# A nanobody against beta-lactamase HcpC from Moraxella ovis

The surface this nanobody covers on Moraxella ovis beta-lactamase HcpC is largely helical, a mix of asparagines, aromatic rings and charged side chains. Every structure and binding effect described here is predicted by computation, not measured.

The target, possibly one domain of the protein: MYYGGHGVRQDYAQATAWYRKAAEPGHADTQFNLGNMYNNGRGVRQDYAQAMAWYKKAYAQGHAKAAYNIGVFHYNGEGVRQNKSTAKEWFGKTCELGNQDGCDEYRKLNQQGY

The starting nanobody: QVQLVESGGGSVQAGGSLRLSCVASGDISSIRYMGWFRQAPGKEREGVAALNTDGGKTYYADSVKGRFTVSLDNAKNTVYLQMNSLKPEDTALYYCAADRLLSNNVLDPDQYSYWGQGTQVTVSA

The predicted pose of the binder on its target:
């Protein structure tokens, strides 16, 4: 007996295709998870720009953790040119969505003059 | 970039204890989560324990709750896993991992960008 469909590469490709289909509008958590997969290169080739694009779709559906992760990408210059003022804006959006981590990061950057 | 170096693995009889250490270095100021993962031969990697480095909230797999404790020493940039009441089924290669992003499941290994090389824990009956 061999595990059907259990080749690591094939399993990731099938999971990625399913996630892409399910990540159409209305599936914020799935869109967020796709962003994470592109960030880490799990099931897809690693790609910060794609990660950002999926996080933005999730944010458009009210996903606070996605907004936070976009802020981190701007803070570190991952997939975009580093810009702490833009990062602060995204942490502010995170805070407005009720995520305390966003509020804390916004405050830190605000105190630093950004 | 972040480097993670585990230590503290070894062999112990069932019922014994071990303490794993993971020293983080490099660009660690942005790290939000650190945790411990394990993989037995022929098994999937699984989350064991993790913590949020900002505020210290901890997360445990059900199989280790009450036996394992994760903790952070900020002064040494070191995360620990205290493993008590060890069982043969805890035998695995234990990895330290870290990430800067928020995730829906802190114990999901797919959510982590930085990984150590692993330290072997062997628990004999």
């Amino acid at each position: 007996m061999y595990y059907g469909g259990h080749g690591v590469r094939q399993d990731y490709a099938q999971a990625t295709a399913w996630y892409r289909k399910a990540a159409e509008p209305g599936h914020a958590d799935t869109q967020f998870n796709l962003g994470n997969m592109y960030n880490n290169g799990r099931g897809v080739r690693q790609d910060y720009a794609q990660a950002m694009a999926w996080y933005k779709k999730a944010y458009a559906q009210g996903h606070a953790k996605a907004a936070y992760n976009i802020g981190v990408f701007h803070y570190n210059g991952e997939g975009v040119r580093q810009n702490k003022s833009t990062a602060k804006e995204w942490f502010g959006k995170t805070c407005e969505l009720g995520n305390q981590d966003g509020c804390d990061e916004y405050r830190k950057l605000n105190q630093q003059g950004y | 970039q972040v480097q993670l170096v585990e230590s503290g693995g070894g062999s112990v009889q069932a019922g014994g204890s071990l303490r794993l250490s993971c020293v983080a270095s490099g660009d660690i100021s942005s790290i939000r989560y650190m945790g411990w993962f394990r993989q037995a031969p022929g098994k999937e990697r699984e989350g064991v324990a993790a913590l949020n480095t900002d505020g210290g909230k901890t997360y445990y797999a059900d199989s280790v709750k009450g036996r394992f404790t994760v903790s952070l020493d900020n002064a040494k940039n070191t995360v620990y896993l205290q493993m008590n009441s060890l069982k043969p089924e805890d035998t695995a290669l234990y990895y330290c991992a870290a990430d800067r992003l928020l995730s829906n499941n802190v114990l999901d290994p797919d959510q982590y960008s930085y990984w150590g090389q692993g330290t072997q824990v062997t628990v004999s009956a």

Numbering runs sequentially along each chain, without an antibody scheme. The binder's CDR3 loop supplies most contacts, while CDR1 and CDR2 lie near an acidic patch formed by the target's D101, D104 and E105. Each round makes one binder substitution in the current lead, the best design so far.

## Round 1: R32Y

The binder's R32, in CDR1, forms salt bridges with the target's D101 and E105 and a hydrogen bond to its Y68. Incorporating R32Y is predicted to reduce affinity sharply. Tyrosine lies against target D101 and hydrogen-bonds to it, but the other links disappear. The acidic patch probably needs the positive charge.

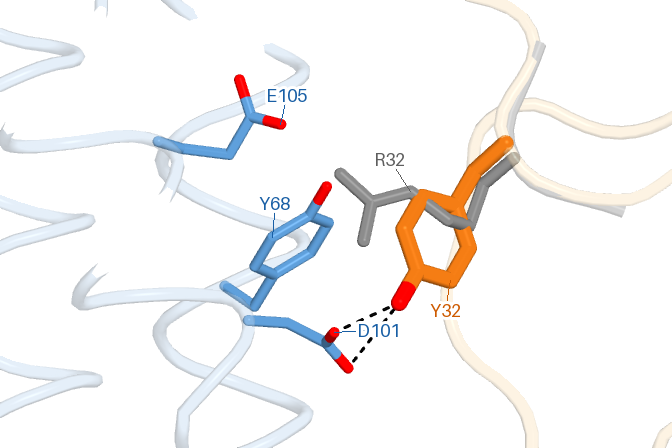
R32Y beside target Y68, D101 and E105, with the old side chain gray, the new one orange and target residues blue. These views use one predicted model apiece and draw its polar contacts as dashes; some don't hold up in repeat predictions, and the text doesn't count them.

## Round 2: L102P

In CDR3, L102 rests against the target's K65, Y68 and D101, and its backbone hydrogen-bonds to target N69. The L102P change seems to hurt predicted binding badly. The binder shifts, and proline only grazes target Y68 and V72. Its ring restricts the backbone and removes the amide hydrogen, which may disrupt the loop's fit.

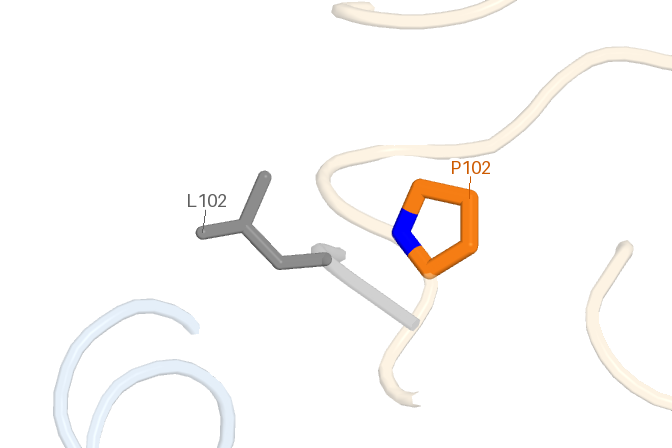
L102P, with the old binder laid onto the new pose and no target residue close enough to draw.

## Round 3: S30N

The binder's S30, in CDR1, only brushes the target's N76. Against the current lead, S30N likely wins on predicted binding. Asparagine hydrogen-bonds to N76 and settles against target Y75, so its extra reach plausibly closes a gap. Elsewhere, binder D54 no longer sits near the like-charged target E105, and binder Q111 loosens from target N36. S30N is carried forward.

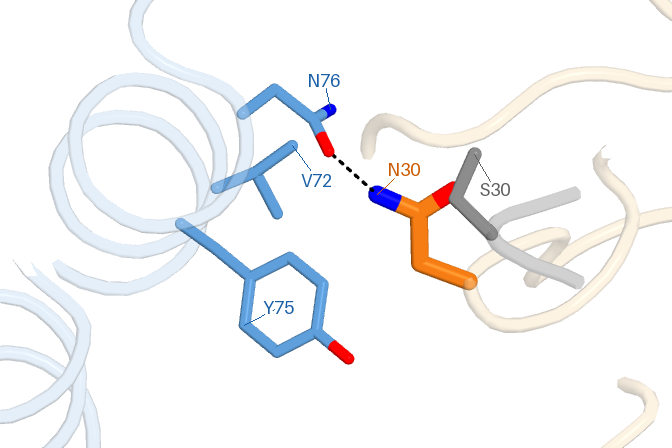
S30N with target V72, Y75 and N76.

## Round 4: L102I

Leucine 102 still lies along the target's K65, Y68 and D101. There is reason to expect that L102I makes binding much weaker. The variant has no reliable placement on the target. Isoleucine is similarly large and hydrophobic but branches next to the backbone, so shape appears to matter here.

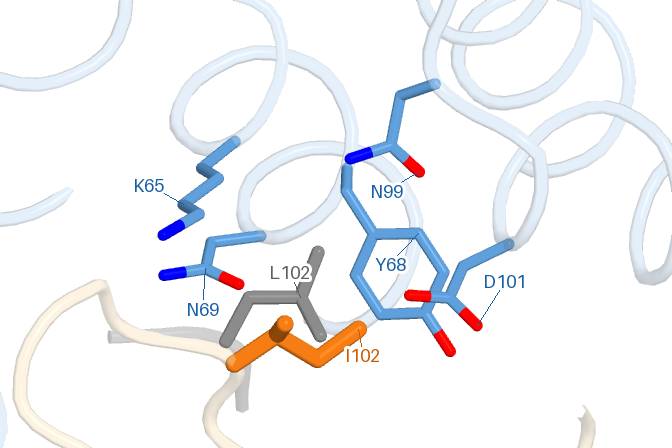
L102I laid onto the earlier pose, with target K65, Y68, N69, N99 and D101.

## Round 5: N104W

In the current lead, N104 of CDR3 touches the target's F32 and hydrogen-bonds to its K65. Benchmarked against that lead, the N104W variant ranks far lower for predicted binding. Tryptophan keeps the F32 contact but loses the hydrogen bond. The binder moves, breaking the link from its R32 to target Y68. The site seems to prefer a compact polar group.

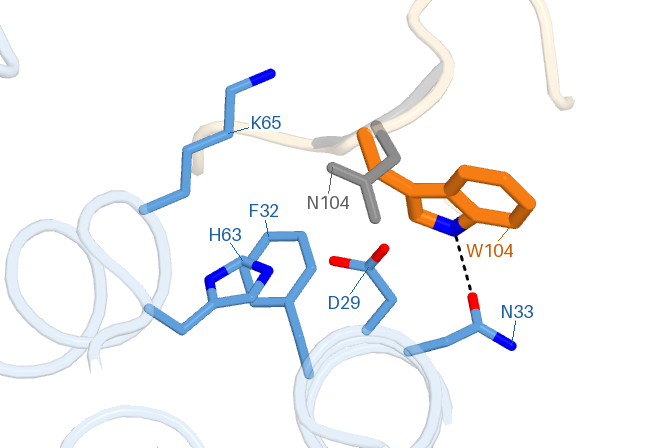
N104W with target D29, F32, N33, H63 and K65.

## Round 6: L102Y

Tyrosine replaces the leucine that meets the target's K65, Y68 and D101. In terms of predicted binding, L102Y is a step backward. It keeps the K65, Y68 and N69 contacts and hydrogen-bonds to target N99 and D101. However, the binder shifts, its N30 loses target N76, and its R32 loses target Y68 and E105. Accommodating the ring may cost more than the new bonds return.

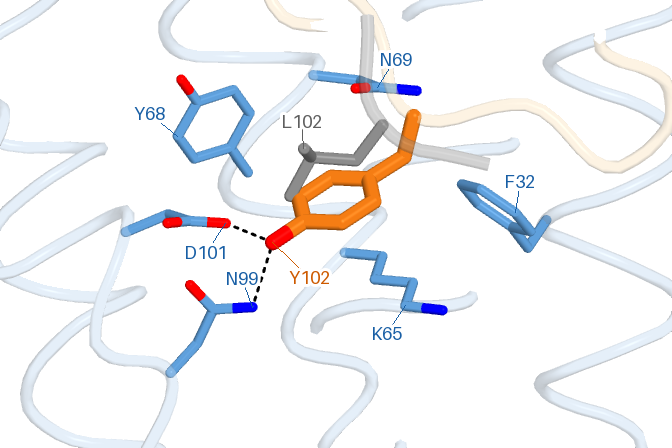
L102Y with target F32, K65, Y68, N69, N99 and D101.

## Round 7: L102K

The binder's L102 contacts both the basic K65 and the acidic D101 of the target. Incorporating L102K is expected to reduce affinity greatly. Lysine finds no lasting partner, and binder R32 loses its salt bridge to D101. A positive charge may be hard to bury beside K65.

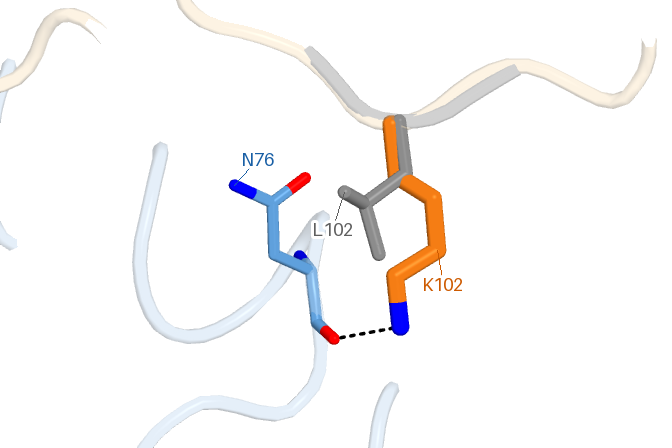
L102K, with the old binder laid onto the new pose, showing target N76.

## Round 8: Q111E

Q111, in CDR3, now only skims the target's N36 and N40. The Q111E change seems to help predicted binding. Glutamate touches them just as lightly, while binder N104 gains a hydrogen bond to target N33. Attraction to the nearby target R42 is conceivable, but the contacts do not establish a cause. Q111E joins S30N in the current lead.

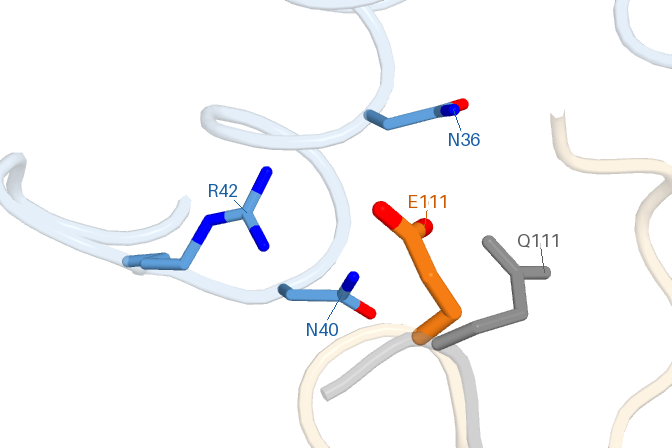
Q111E with target N36, N40 and R42.

## Round 9: D54N

The binder's D54, in CDR2, sits near the like-charged target D101 and D104, touching the latter. Against the current lead, D54N likely ties on predicted binding. Asparagine hydrogen-bonds to both aspartates, but binder R100 loses its salt bridge to target E78. The gain and loss may cancel, and D54 stays.

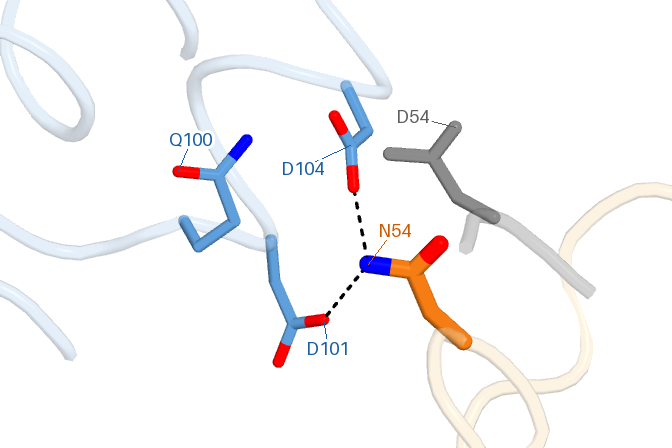
D54N with target Q100, D101 and D104.

## Round 10: S103I

S103, in CDR3, hydrogen-bonds through its backbone to the target's K65. There is reason to expect that S103I makes binding far weaker. No dependable pose emerges. Even a backbone contact can depend on the side chain, and a bulky, branched one may distort the loop.

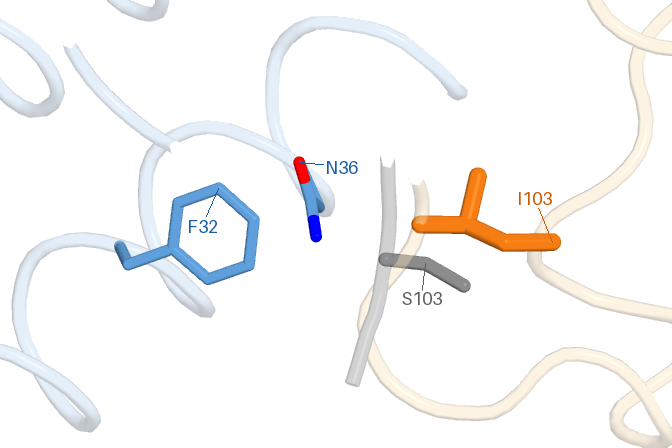
S103I laid onto the earlier pose, with target F32 and N36.

## Round 11: S29D

The binder's S29, in CDR1, has only glancing contact with the target's Y75. Benchmarked against the current lead, S29D ranks lower for predicted binding. Aspartate touches Y75 just as faintly, and binder D110 gains contact with target Y12. These contacts leave the loss unexplained.

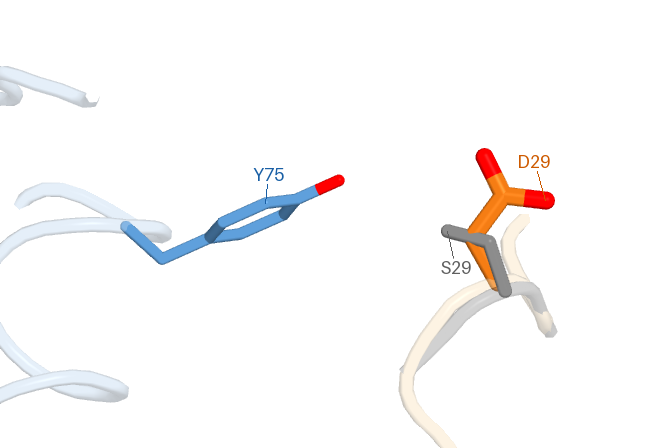
S29D, with the old binder laid onto the new pose, showing target Y75.

## Round 12: N30D

The binder's N30 hydrogen-bonds to the target's N76. In terms of predicted binding, N30D is a long step backward. The model cannot place this variant with confidence. Aspartate has asparagine's shape but, unlike asparagine or serine, is charged and lacks a side-chain hydrogen-bond donor. Either difference could be responsible.

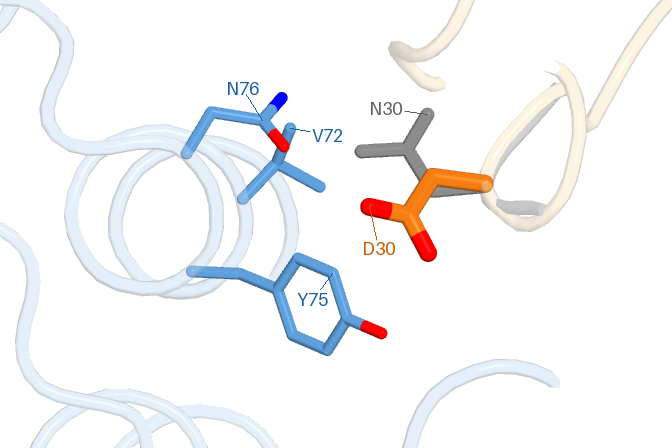
N30D laid onto the earlier pose, with target V72, Y75 and N76.

## Round 13: L101D

L101, in CDR3, nestles among the target's N39, N69, V72 and F73. Incorporating L101D is predicted to reduce affinity severely. No convincing complex results. A short, charged side chain probably cannot replace leucine against the nonpolar V72 and F73.

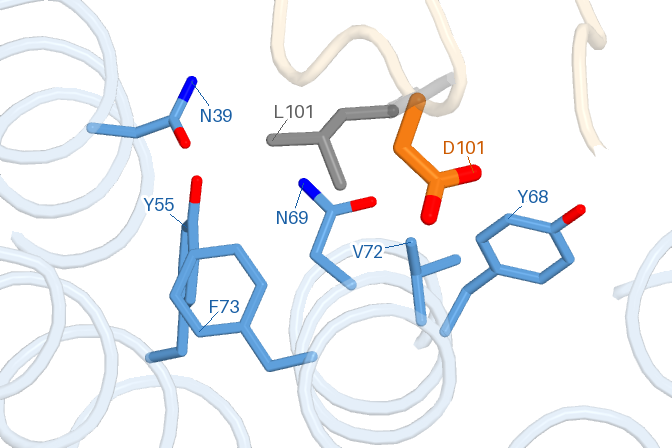
L101D laid onto the earlier pose, with target N39, Y55, Y68, N69, V72 and F73.

## Round 14: L101T

Threonine replaces the same leucine, removing the side chain that meets target V72 and F73. The L101T change seems to hurt predicted binding greatly. The pose is again uncertain. Threonine is neutral, so charge alone cannot explain this position's sensitivity, and lost hydrophobic bulk is a likelier common cause.

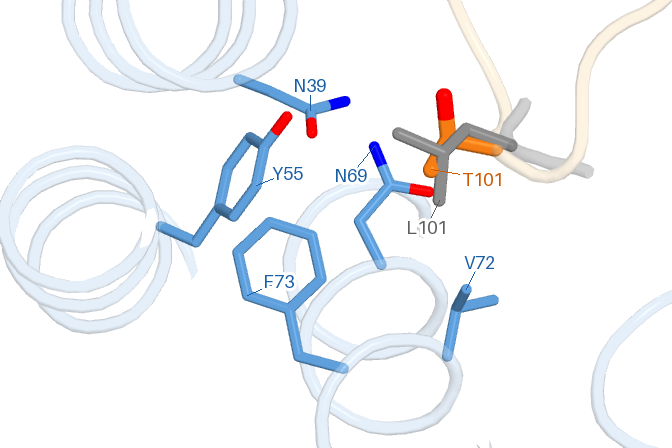
L101T with target N39, Y55, N69, V72 and F73.

## Round 15: N104M

The binder's N104 now hydrogen-bonds to the target's D29, N33 and K65 while touching its F32. Against the current lead, N104M likely loses heavily on predicted binding. No trustworthy pose is found. Like tryptophan, methionine lacks the amide that can both donate and accept hydrogen bonds, which this polar cluster appears to need.

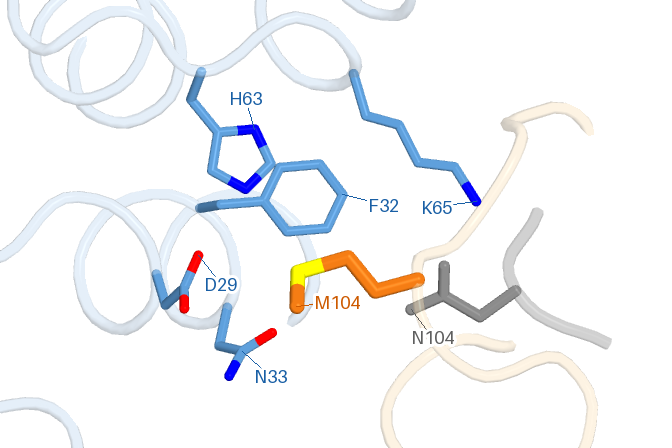
N104M with target D29, F32, N33, H63 and K65.

## Round 16: L102N

The binder's L102 presents a nonpolar surface to target K65, Y68 and D101. There is reason to expect that L102N makes binding much weaker. The variant's placement is unresolved. Asparagine branches where leucine does, but its polar amide probably suits the Y68 ring and the hydrocarbon stem of K65 poorly.

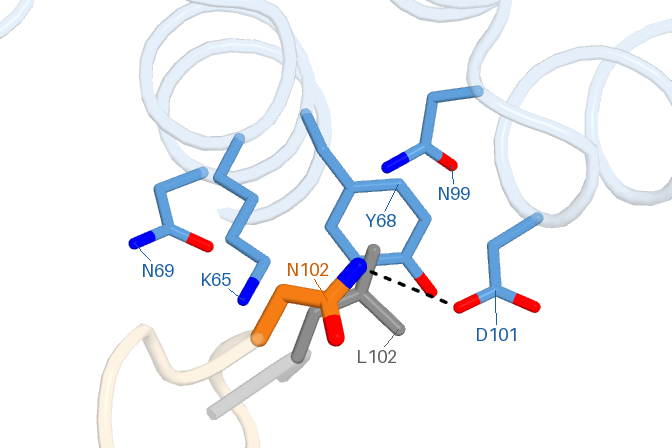
L102N with target K65, Y68, N69, N99 and D101.

## Round 17: L101S

The binder's L101 occupies the space bordered by target N39, N69, V72 and F73. Benchmarked against the current lead, L101S ranks far lower for predicted binding. It yields no credible pose. Like aspartate and threonine, serine is smaller and more polar than leucine, and presumably leaves that space unfilled.

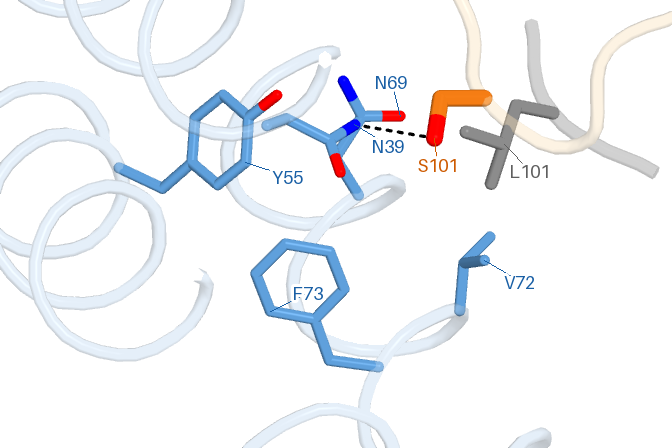
L101S with target N39, Y55, N69, V72 and F73.

## Round 18: L102D

Aspartate replaces the leucine lying against target K65, Y68 and D101. In terms of predicted binding, L102D is a major setback. The model settles on no clear arrangement. Repulsion from target D101 may contribute, but neutral asparagine also fares badly, pointing to lost nonpolar contact.

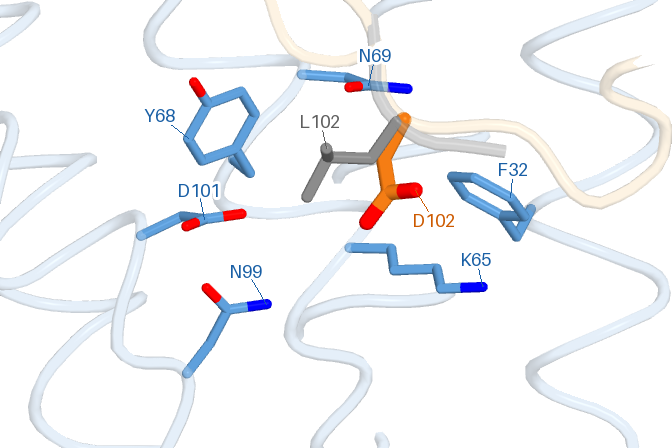
L102D with target F32, K65, Y68, N69, N99 and D101.

## Round 19: L102Q

L102 retains its contacts with target K65, Y68, N69 and D101. Incorporating L102Q is expected to reduce affinity. Like tyrosine, glutamine keeps the K65, Y68 and N69 contacts and hydrogen-bonds to target N99 and D101, while binder N104 loses its bond to target D29. Both replacements are neutral and reach polar partners, perhaps explaining why they cost less than the others here.

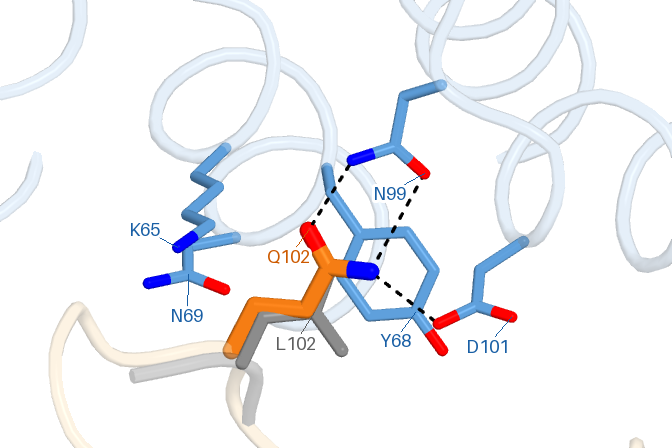
L102Q with target K65, Y68, N69, N99 and D101.

## What this target wants from a binder

The best design is S30N+Q111E, which has a confidently modelled interface and is predicted to bind far better than the starting nanobody.

Its sequence: QVQLVESGGGSVQAGGSLRLSCVASGDISNIRYMGWFRQAPGKEREGVAALNTDGGKTYYADSVKGRFTVSLDNAKNTVYLQMNSLKPEDTALYYCAADRLLSNNVLDPDEYSYWGQGTQVTVSA

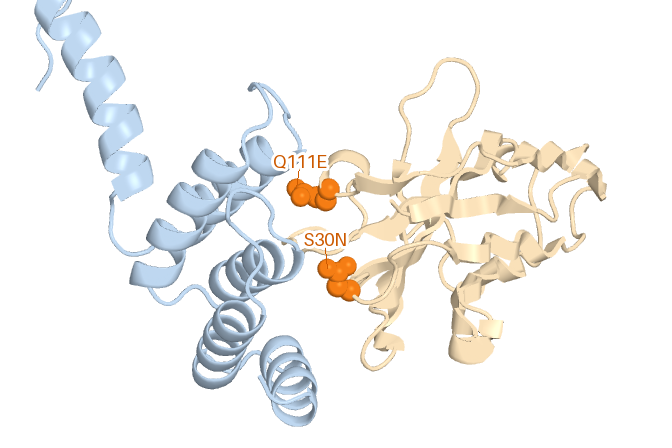
The final complex, with the target pale blue, the binder pale orange and the side chains that differ from the start as orange spheres.

The predictions favor keeping the center of CDR3 intact. Binder position 101 calls for hydrophobic bulk against target V72 and F73, and 102 for leucine's particular shape along target K65 and Y68. Position 103 favors serine over isoleucine, and 104 a compact amide among target D29, N33 and K65. Binder R100 and D110 add salt bridges to target E78 and R42, though neither is tested by substitution.

Around this core, the predictions favor arginine at binder position 32 facing the acidic patch, asparagine at 30 reaching target N76, and glutamate at 111, for reasons that remain unclear. Position 54 accepts aspartate or asparagine about equally.

They disfavor negative charge at binder positions 29 and 30, small polar residues at 101, larger hydrophobic ones at 103 and 104, and every replacement tried at 102. In these models, new hydrogen bonds are no guarantee of a gain when they come at the expense of existing contacts.